# Editing a nanobody against ribonuclease VapC

The target is ribonuclease VapC from Pseudomonadota.

Target sequence: MIAVDTNVLVRLLVGDDLTQRERAAALFAQAEAIFIAKTVLLESAWVLQSAYAFPRTDVADALGKLAGLPNVVVEDAERVAQALGHAQRGVDVADALHVASSSEAETFYTFDQRLIRQAGAQGLVIAEPPHQSG

Starting nanobody, numbered sequentially along the chain: QVQLQESGGGLVQPGGSLRLSCSASGSLSGINAMGWYRQALGKQRELVANILTRGTTAYIDSVKGRFTISRDNAKNMVYLQMNSLKPEDTAVYFCNAEKLGGWIFGDGGLYWGQGTQVTVSS

Modelled complex:
Amino acid sequence: MIAVDTNVLVRLLVGDDLTQRERAAALFAQAEAIFIAKTVLLESAWVLQSAYAFPRTDVADALGKLAGLPNVVVEDAERVAQALGHAQRGVDVADALHVASSSEAETFYTFDQRLIRQAGAQGLVIAEPPHQSG
Amino acid sequence: QVQLQESGGGLVQPGGSLRLSCSASGSLSGINAMGWYRQALGKQRELVANILTRGTTAYIDSVKGRFTISRDNAKNMVYLQMNSLKPEDTAVYFCNAEKLGGWIFGDGGLYWGQGTQVTVSS
Repeated sequence: MIAVDTNVLVRLLVGDDLTQRERAAALFAQAEAIFIAKTVLLESAWVLQSAYAFPRTDVADALGKLAGLPNVVVEDAERVAQALGHAQRGVDVADALHVASSSEAETFYTFDQRLIRQAGAQGLVIAEPPHQSG
Repeated sequence: QVQLQESGGGLVQPGGSLRLSCSASGSLSGINAMGWYRQALGKQRELVANILTRGTTAYIDSVKGRFTISRDNAKNMVYLQMNSLKPEDTAVYFCNAEKLGGWIFGDGGLYWGQGTQVTVSS
């Protein structure tokens, strides 16, 4: 089993360097299994959205397909699959991964109203920090 | 959906030039790259050149210095200028549009034109 970092995934998906794209593709074609850490998925999403300006749903779709390849093993695969599913429906990939990775908590606090509306209950309450009154 | 239409193929003598054009229409958001592939008789389709949405171009080694890919964003056109053509350049040339990761994932991420024949023969 091998592991890859963000740069390998970006070259594979974007292909802005054909030589490196070919080398990355060869790894994916020849390796019996390829491990991808959650932190690498998180960084990849950020790079694709911020540096390459891809829409968030296109990034989520590409990462979801990558994670679904038969020889790809993703860290925390069940939770990551749930996160990428939410991201494909419009939740930011980073937010979806944060929520899916917070299963030890009873409540996930955020000021992001879109996240509160979009992220359904999965045994985890998603709420804004309480207002304070004097 | 993306729709692609090629034009500009034909018969040319060795050393000659052709310019291929590709018109793109439909839902163009989310496209990472557009480009040209070719398929010679009895061979697999191969990338020739692509141009990313951000403008970066890339070519296979056998066409570097002879072919130039360019894009007119206002007209949604992609061009392949082919100079110093050789008999080994004979193929059907396909315009291609690729969503992010499309070349790895295949169907659903790649869009193709119907192809235009280029024949380099004396």

All structures and binding outcomes here are computed rather than measured.

## Trial 1: L100Q

For this binder, L100Q is predicted to hinder binding severely. Leu100, in CDR3, nestles among the target's Leu13, Val14, Leu48, Phe54, Val59 and Ala62. With glutamine, no reliable bound arrangement emerges, probably because these nonpolar side chains offer a polar amide no hydrogen-bond partners. The starting design remains the template, the best design so far and the basis for further edits.

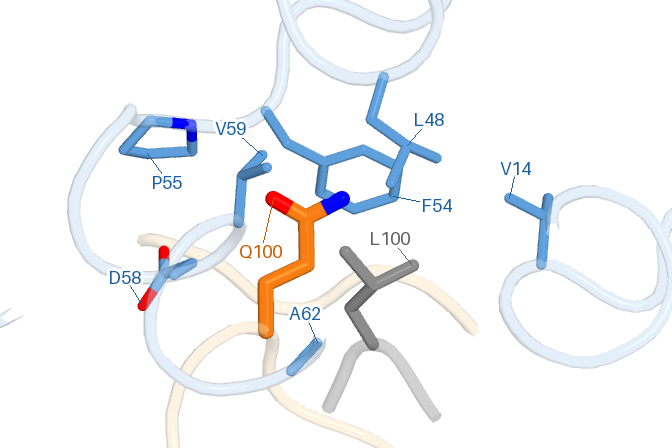
L100Q laid onto the earlier pose near target Val14, Leu48, Phe54 and Val59, with the old side chain gray, the new one orange and target residues blue. Only one of the repeated predictions is pictured each time, with dashes for its possible hydrogen bonds; the text goes by what most predictions agree on, which may be fewer bonds.

## Trial 2: N32Y and E98Q

Adding N32Y and E98Q should make binding weaker. In CDR1, Tyr32 keeps asparagine's contacts with target Val14 and Phe54, including a hydrogen bond to the Val14 backbone. In CDR3, neutral Gln98 only grazes target Arg21, with which Glu98 forms a salt bridge. The binder's Trp103 also leaves target Ala25. The lost charge pair is a plausible cause, though neither edit is tested alone. Both are dropped.

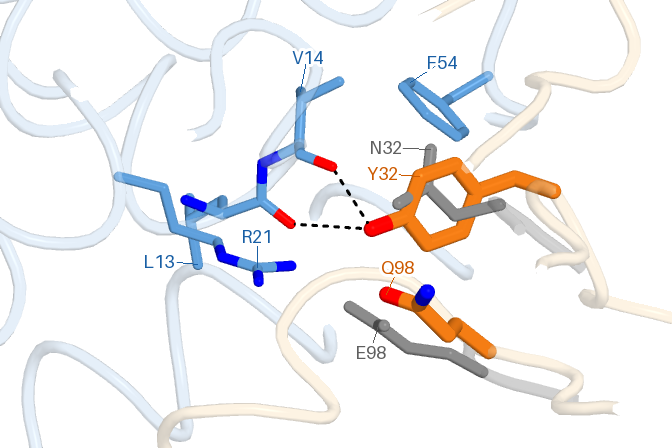
N32Y and E98Q with target Leu13, Val14, Arg21 and Phe54.

## Trial 3: N32H and R54N

Predicted binding under N32H and R54N is preserved. The binder's His32 retains the hydrogen bond to target Val14 and the contact with Phe54. In CDR2, Arg54 reaches the backbone of target Ala51 and lies against Tyr52, whereas the shorter Asn54 holds neither. Those contacts seem dispensable, unless the edits offset each other. The template is unchanged.

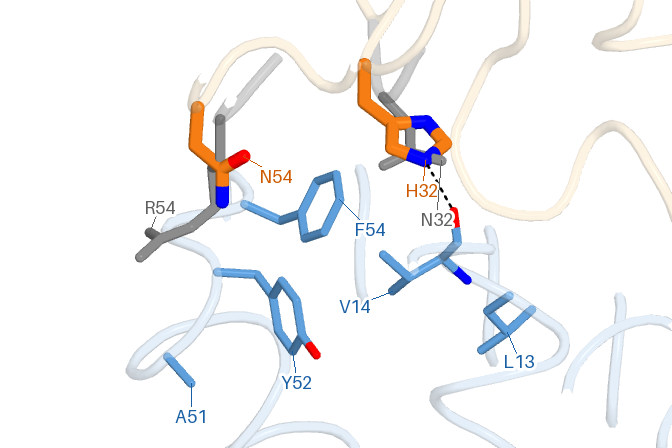
N32H and R54N with target Val14, Ala51, Tyr52 and Phe54.

## Trial 4: R54D and F105G

The computed outcome of R54D and F105G is a loss of binding. The binder's Asp54 loses arginine's contacts, and Gly105 removes a CDR3 ring that rests against target Leu13, Ala62, Lys65 and Leu66. The binder shifts: its Ile104 gains target Leu13, but Asn32 loses its hydrogen bond, Leu52 leaves target Asp16, and Leu100 leaves target Val14. Since position 54 tolerates asparagine, the missing ring is the likelier cause, although aspartate's charge may contribute. Neither edit is kept.

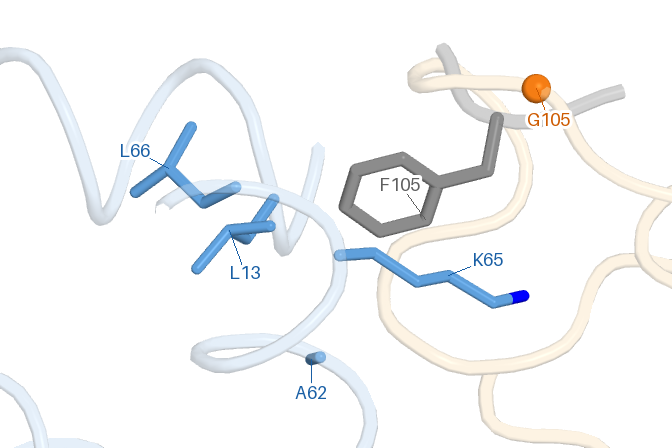
F105G with target Leu13, Ala62, Lys65 and Leu66.

## Trial 5: T56I

With T56I, the binder likely ranks alongside the template. Threonine and isoleucine at this CDR2 position both merely brush target Asp16, so the extra hydrocarbon apparently finds little to bury itself against. Thr56 stays.

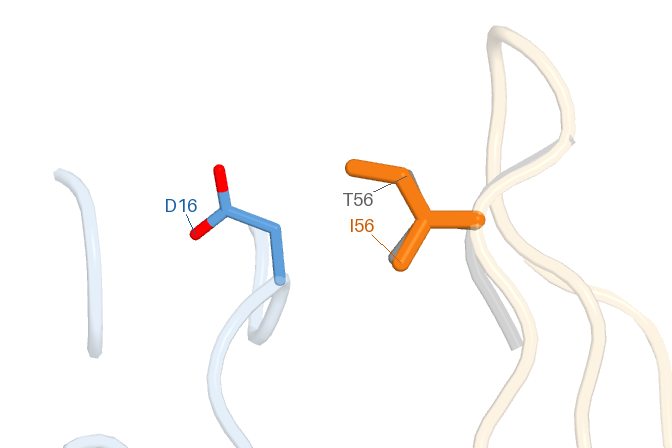
T56I beside target Asp16.

## Trial 6: R54H

For this binder, R54H is predicted to be binding-neutral. His54 still leans against target Tyr52 but gives up the hydrogen bond to the Ala51 backbone. This single edit suggests that the bond, and arginine's full positive charge, add little. The template keeps Arg54.

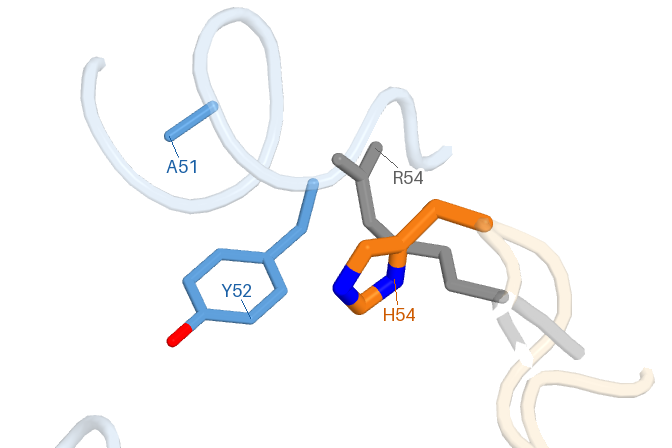
R54H with target Ala51 and Tyr52.

## Trial 7: T56G

Adding T56G should make binding no different. Glycine gives up the faint contact with target Asp16, while the binder's Arg54 gains a hydrogen bond to the backbone of target Tyr52. With both a larger side chain and none tolerated, position 56 looks peripheral. The edit is not adopted.

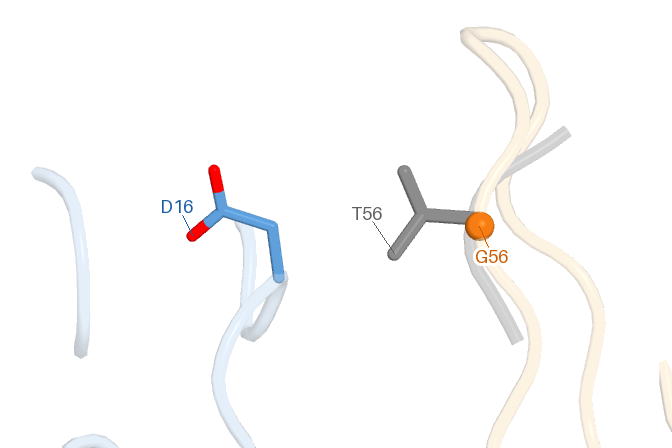
T56G beside target Asp16.

## Trial 8: Y59F, E98K and G101N

Predicted binding under Y59F, E98K and G101N is greatly impaired. The variant has no dependable bound pose, so its contacts are unknown. In the template, CDR2's Tyr59 has no stable target contact, Glu98 pairs with target Arg21, and CDR3's Gly101 makes a backbone-to-backbone hydrogen bond with target Leu13. Lysine could repel Arg21, and asparagine could crowd that close backbone approach, but the effects cannot be separated. All three edits are discarded.

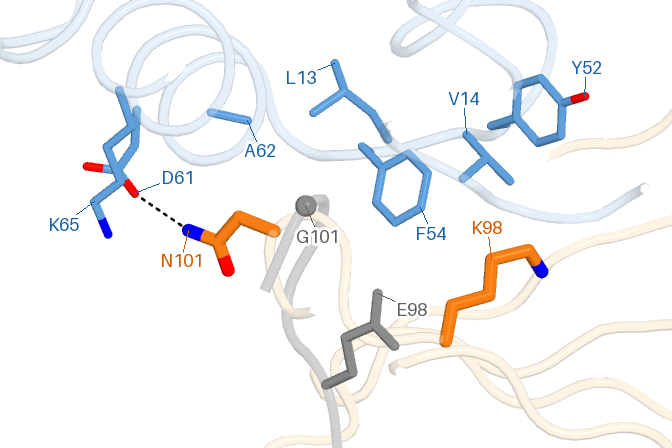
G101N and E98K with target residues including Leu13, Val14, Phe54 and Ala62.

## Trial 9: W103H, I104V and G106D

The computed outcome of W103H, I104V and G106D, all in CDR3, is a gain in binding. Like tryptophan, His103 hydrogen-bonds to the backbone of target Leu12 and lies against Arg21. It loses target Ala25 but adds a hydrogen bond to Arg21, something histidine's second ring nitrogen makes possible.

The binder's Val104 keeps isoleucine's contact with target Leu12. Asp106 has no lasting target contact, but its neighbor Asp107 now forms a salt bridge with target Lys65. The new polar interactions may explain the gain, though no single edit can be credited. This variant becomes the template.

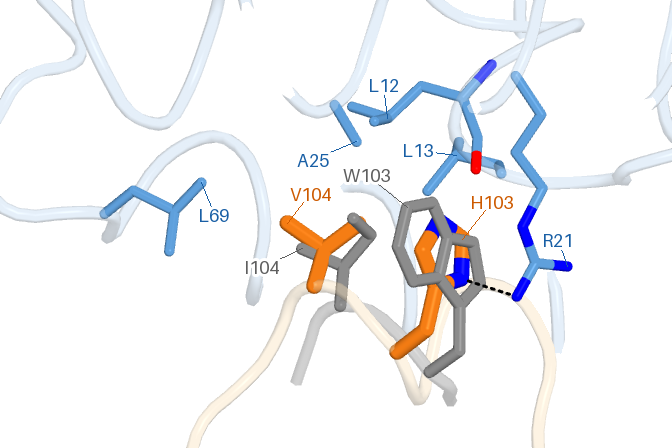
W103H and I104V with target Leu12, Leu13, Arg21, Ala25 and Leu69.

## Trial 10: L100F and G101P

With L100F and G101P, the binder likely ranks far below the template. Phe100 keeps target Leu13, Phe54 and Ala62 but trades Val14 and Val59 for Leu48 and Asp58. Pro101 touches target Ala62 and, lacking a backbone NH, is a poorer hydrogen-bond partner than glycine; the bond to target Leu13 disappears.

The binder's His103 also loses its bond to target Leu12, Phe105 exchanges target Ala62 for Leu69, and Asp107 no longer nestles against target Lys65. Either edit could be disturbing the loop's fit, and neither is kept.

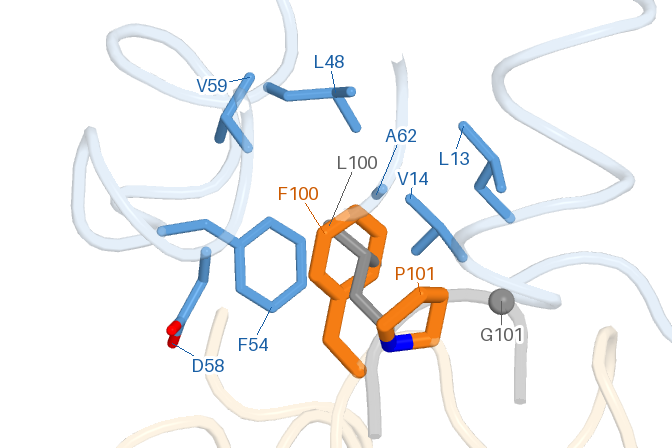
L100F and G101P with target Leu13, Val14, Phe54, Asp58, Val59 and Ala62.

## Trial 11: L100H

For this binder, L100H is predicted to hinder binding severely. His100 keeps target Phe54 and gains a hydrogen bond to Asp58, but abandons Leu13, Val14, Val59 and Ala62. The binder's Gly101 loses its bond to target Leu13, and Phe105 again swaps target Ala62 for Leu69. One new hydrogen bond apparently cannot replace leucine's nonpolar fit, so Leu100 stays.

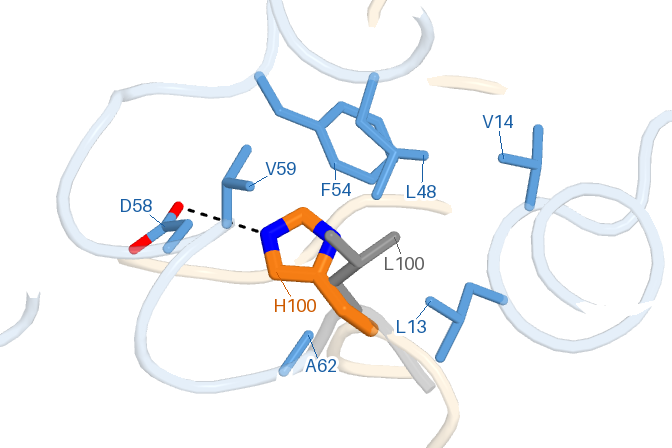
L100H with target Leu13, Val14, Phe54, Asp58, Val59 and Ala62.

## Trial 12: V104I and L110Q

Adding V104I and L110Q should make binding tighter. The restored Ile104 touches target Leu12, as valine does, and neither leucine nor glutamine at CDR3 position 110 steadily contacts the target. The binder's Phe105 gains target Leu69, but that also happens in trials 10 and 11, so the contacts do not clearly explain the gain. Both edits enter the template.

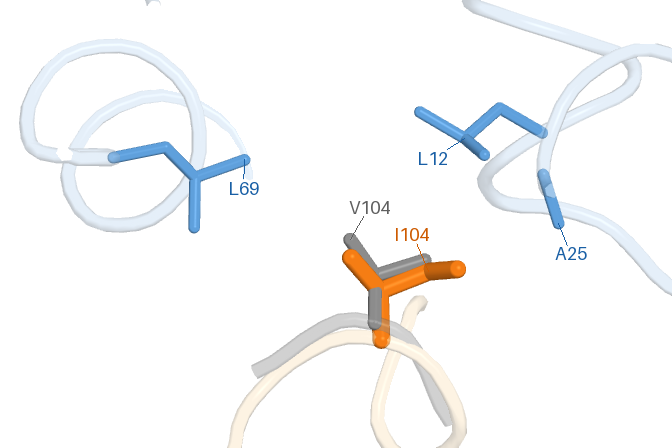
V104I with target Leu12, Ala25 and Leu69.

## Trial 13: N32S

Predicted binding under N32S is improved. In this template, the binder's Asn32 no longer bonds to target Val14 and contacts only Phe54. Serine keeps that contact, and the binder's Leu52 gains one with target Tyr52. A smaller side chain may let the neighboring CDR2 settle closer, although the larger histidine seems tolerated in trial 3. Ser32 joins the template.

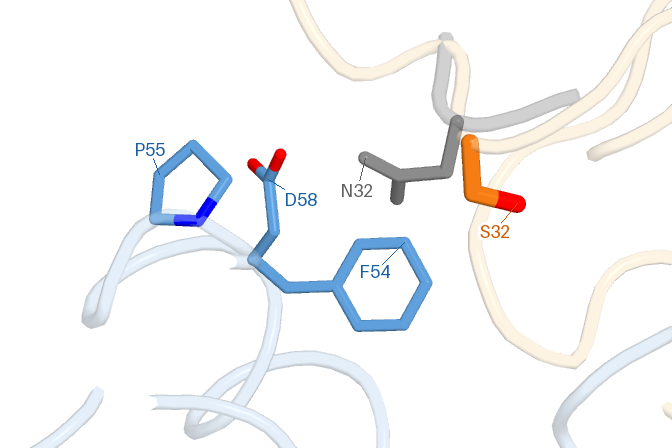
N32S with target Phe54, Pro55 and Asp58.

## Trial 14: G30N, L52P and Y59V

The computed outcome of G30N, L52P and Y59V is a large loss of binding. Before and after, binder position 30 in CDR1 only skims target Asp58, and position 59 only skims target Leu18. Leu52, however, covers target Val14, Gly15 and Tyr52, while Pro52 touches only Asp16, which the binder's Ala58 now loses. Proline's short reach and constrained backbone make it the leading suspect, though it is not tested alone. The template stands.

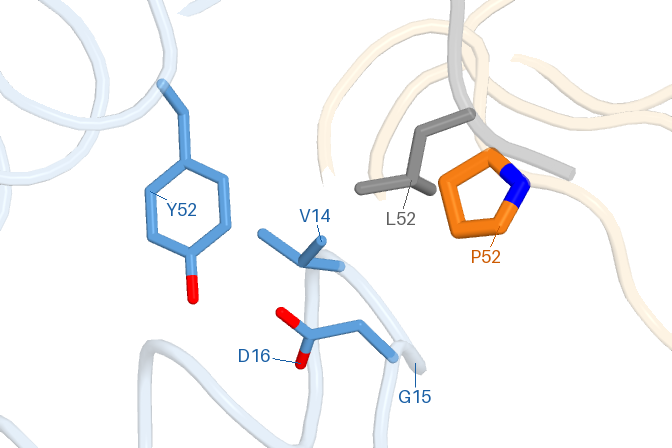
L52P with target Val14, Gly15, Asp16 and Tyr52.

## Trial 15: N50D and L100Y

With N50D and L100Y, the binder likely ranks far below the template. In CDR2, Asn50 hydrogen-bonds to the backbone of target Gly15; Asp50, with no side-chain NH to donate, only touches it. Tyr100 keeps target Phe54 and meets Asp58 but loses Leu13, Val59 and Ala62. The binder's Gly101 and His103 also lose interactions with target Leu13. The pattern resembles L100H, suggesting that rings fit poorly here, though N50D may share the blame. Both edits are dropped.

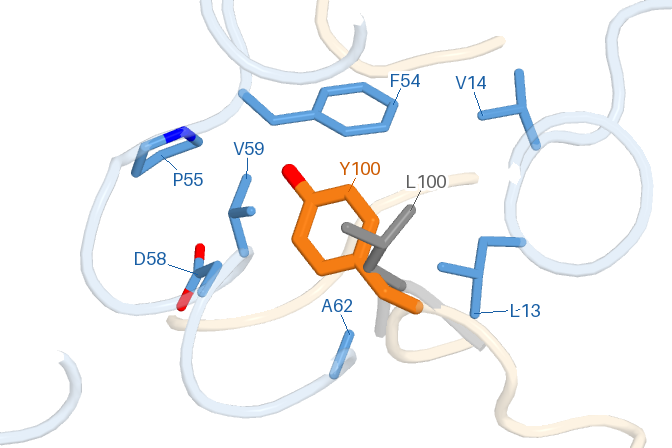
L100Y with target Leu13, Val14, Phe54, Asp58, Val59 and Ala62.

## The final design

The best design comes from trial 13 and carries N32S, W103H, G106D and L110Q, with Ile104 restored. It is predicted to bind far better than the start, through a confidently modelled interface.

Final sequence: QVQLQESGGGLVQPGGSLRLSCSASGSLSGISAMGWYRQALGKQRELVANILTRGTTAYIDSVKGRFTISRDNAKNMVYLQMNSLKPEDTAVYFCNAEKLGGHIFDDGGQYWGQGTQVTVSS

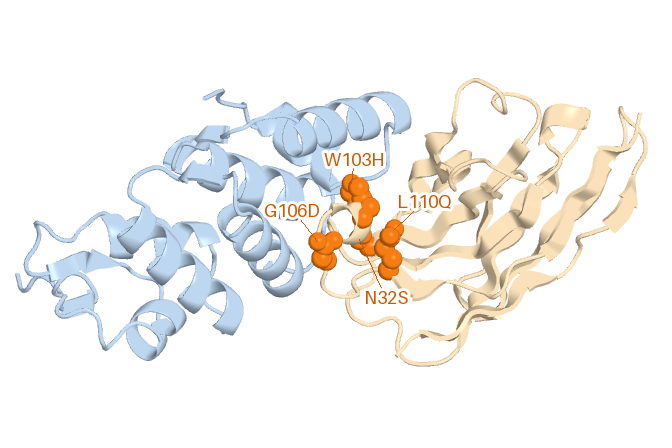
The final complex, with the target pale blue, the binder pale orange and side chains that differ from the start as orange spheres.

## What VapC wants from a binder

The predictions favor a CDR3 with a nonpolar core. The clearest preference is for leucine at binder position 100, against target Leu13, Phe54, Val59 and Ala62. Phe105 covers the adjoining helical surface, Gly101 bonds to the target's Leu13 backbone, and isoleucine or valine at 104 meets target Leu12. Around this core, the favored design pairs Glu98 and His103 with target Arg21, and Asp107 with target Lys65.

Outside CDR3, the predictions favor a small serine at binder position 32. They also support keeping Asn50 as a hydrogen-bond partner for target Gly15, and Leu52 against target Val14 and Tyr52. Binder positions 54 and 56 appear permissive.

Above all, they argue against polar or aromatic replacements for the binder's Leu100. On weaker evidence, from combined edits, they disfavor removing the charge at 98 or the ring at 105, adding a side chain at 101, and placing proline at 52 or aspartate at 50.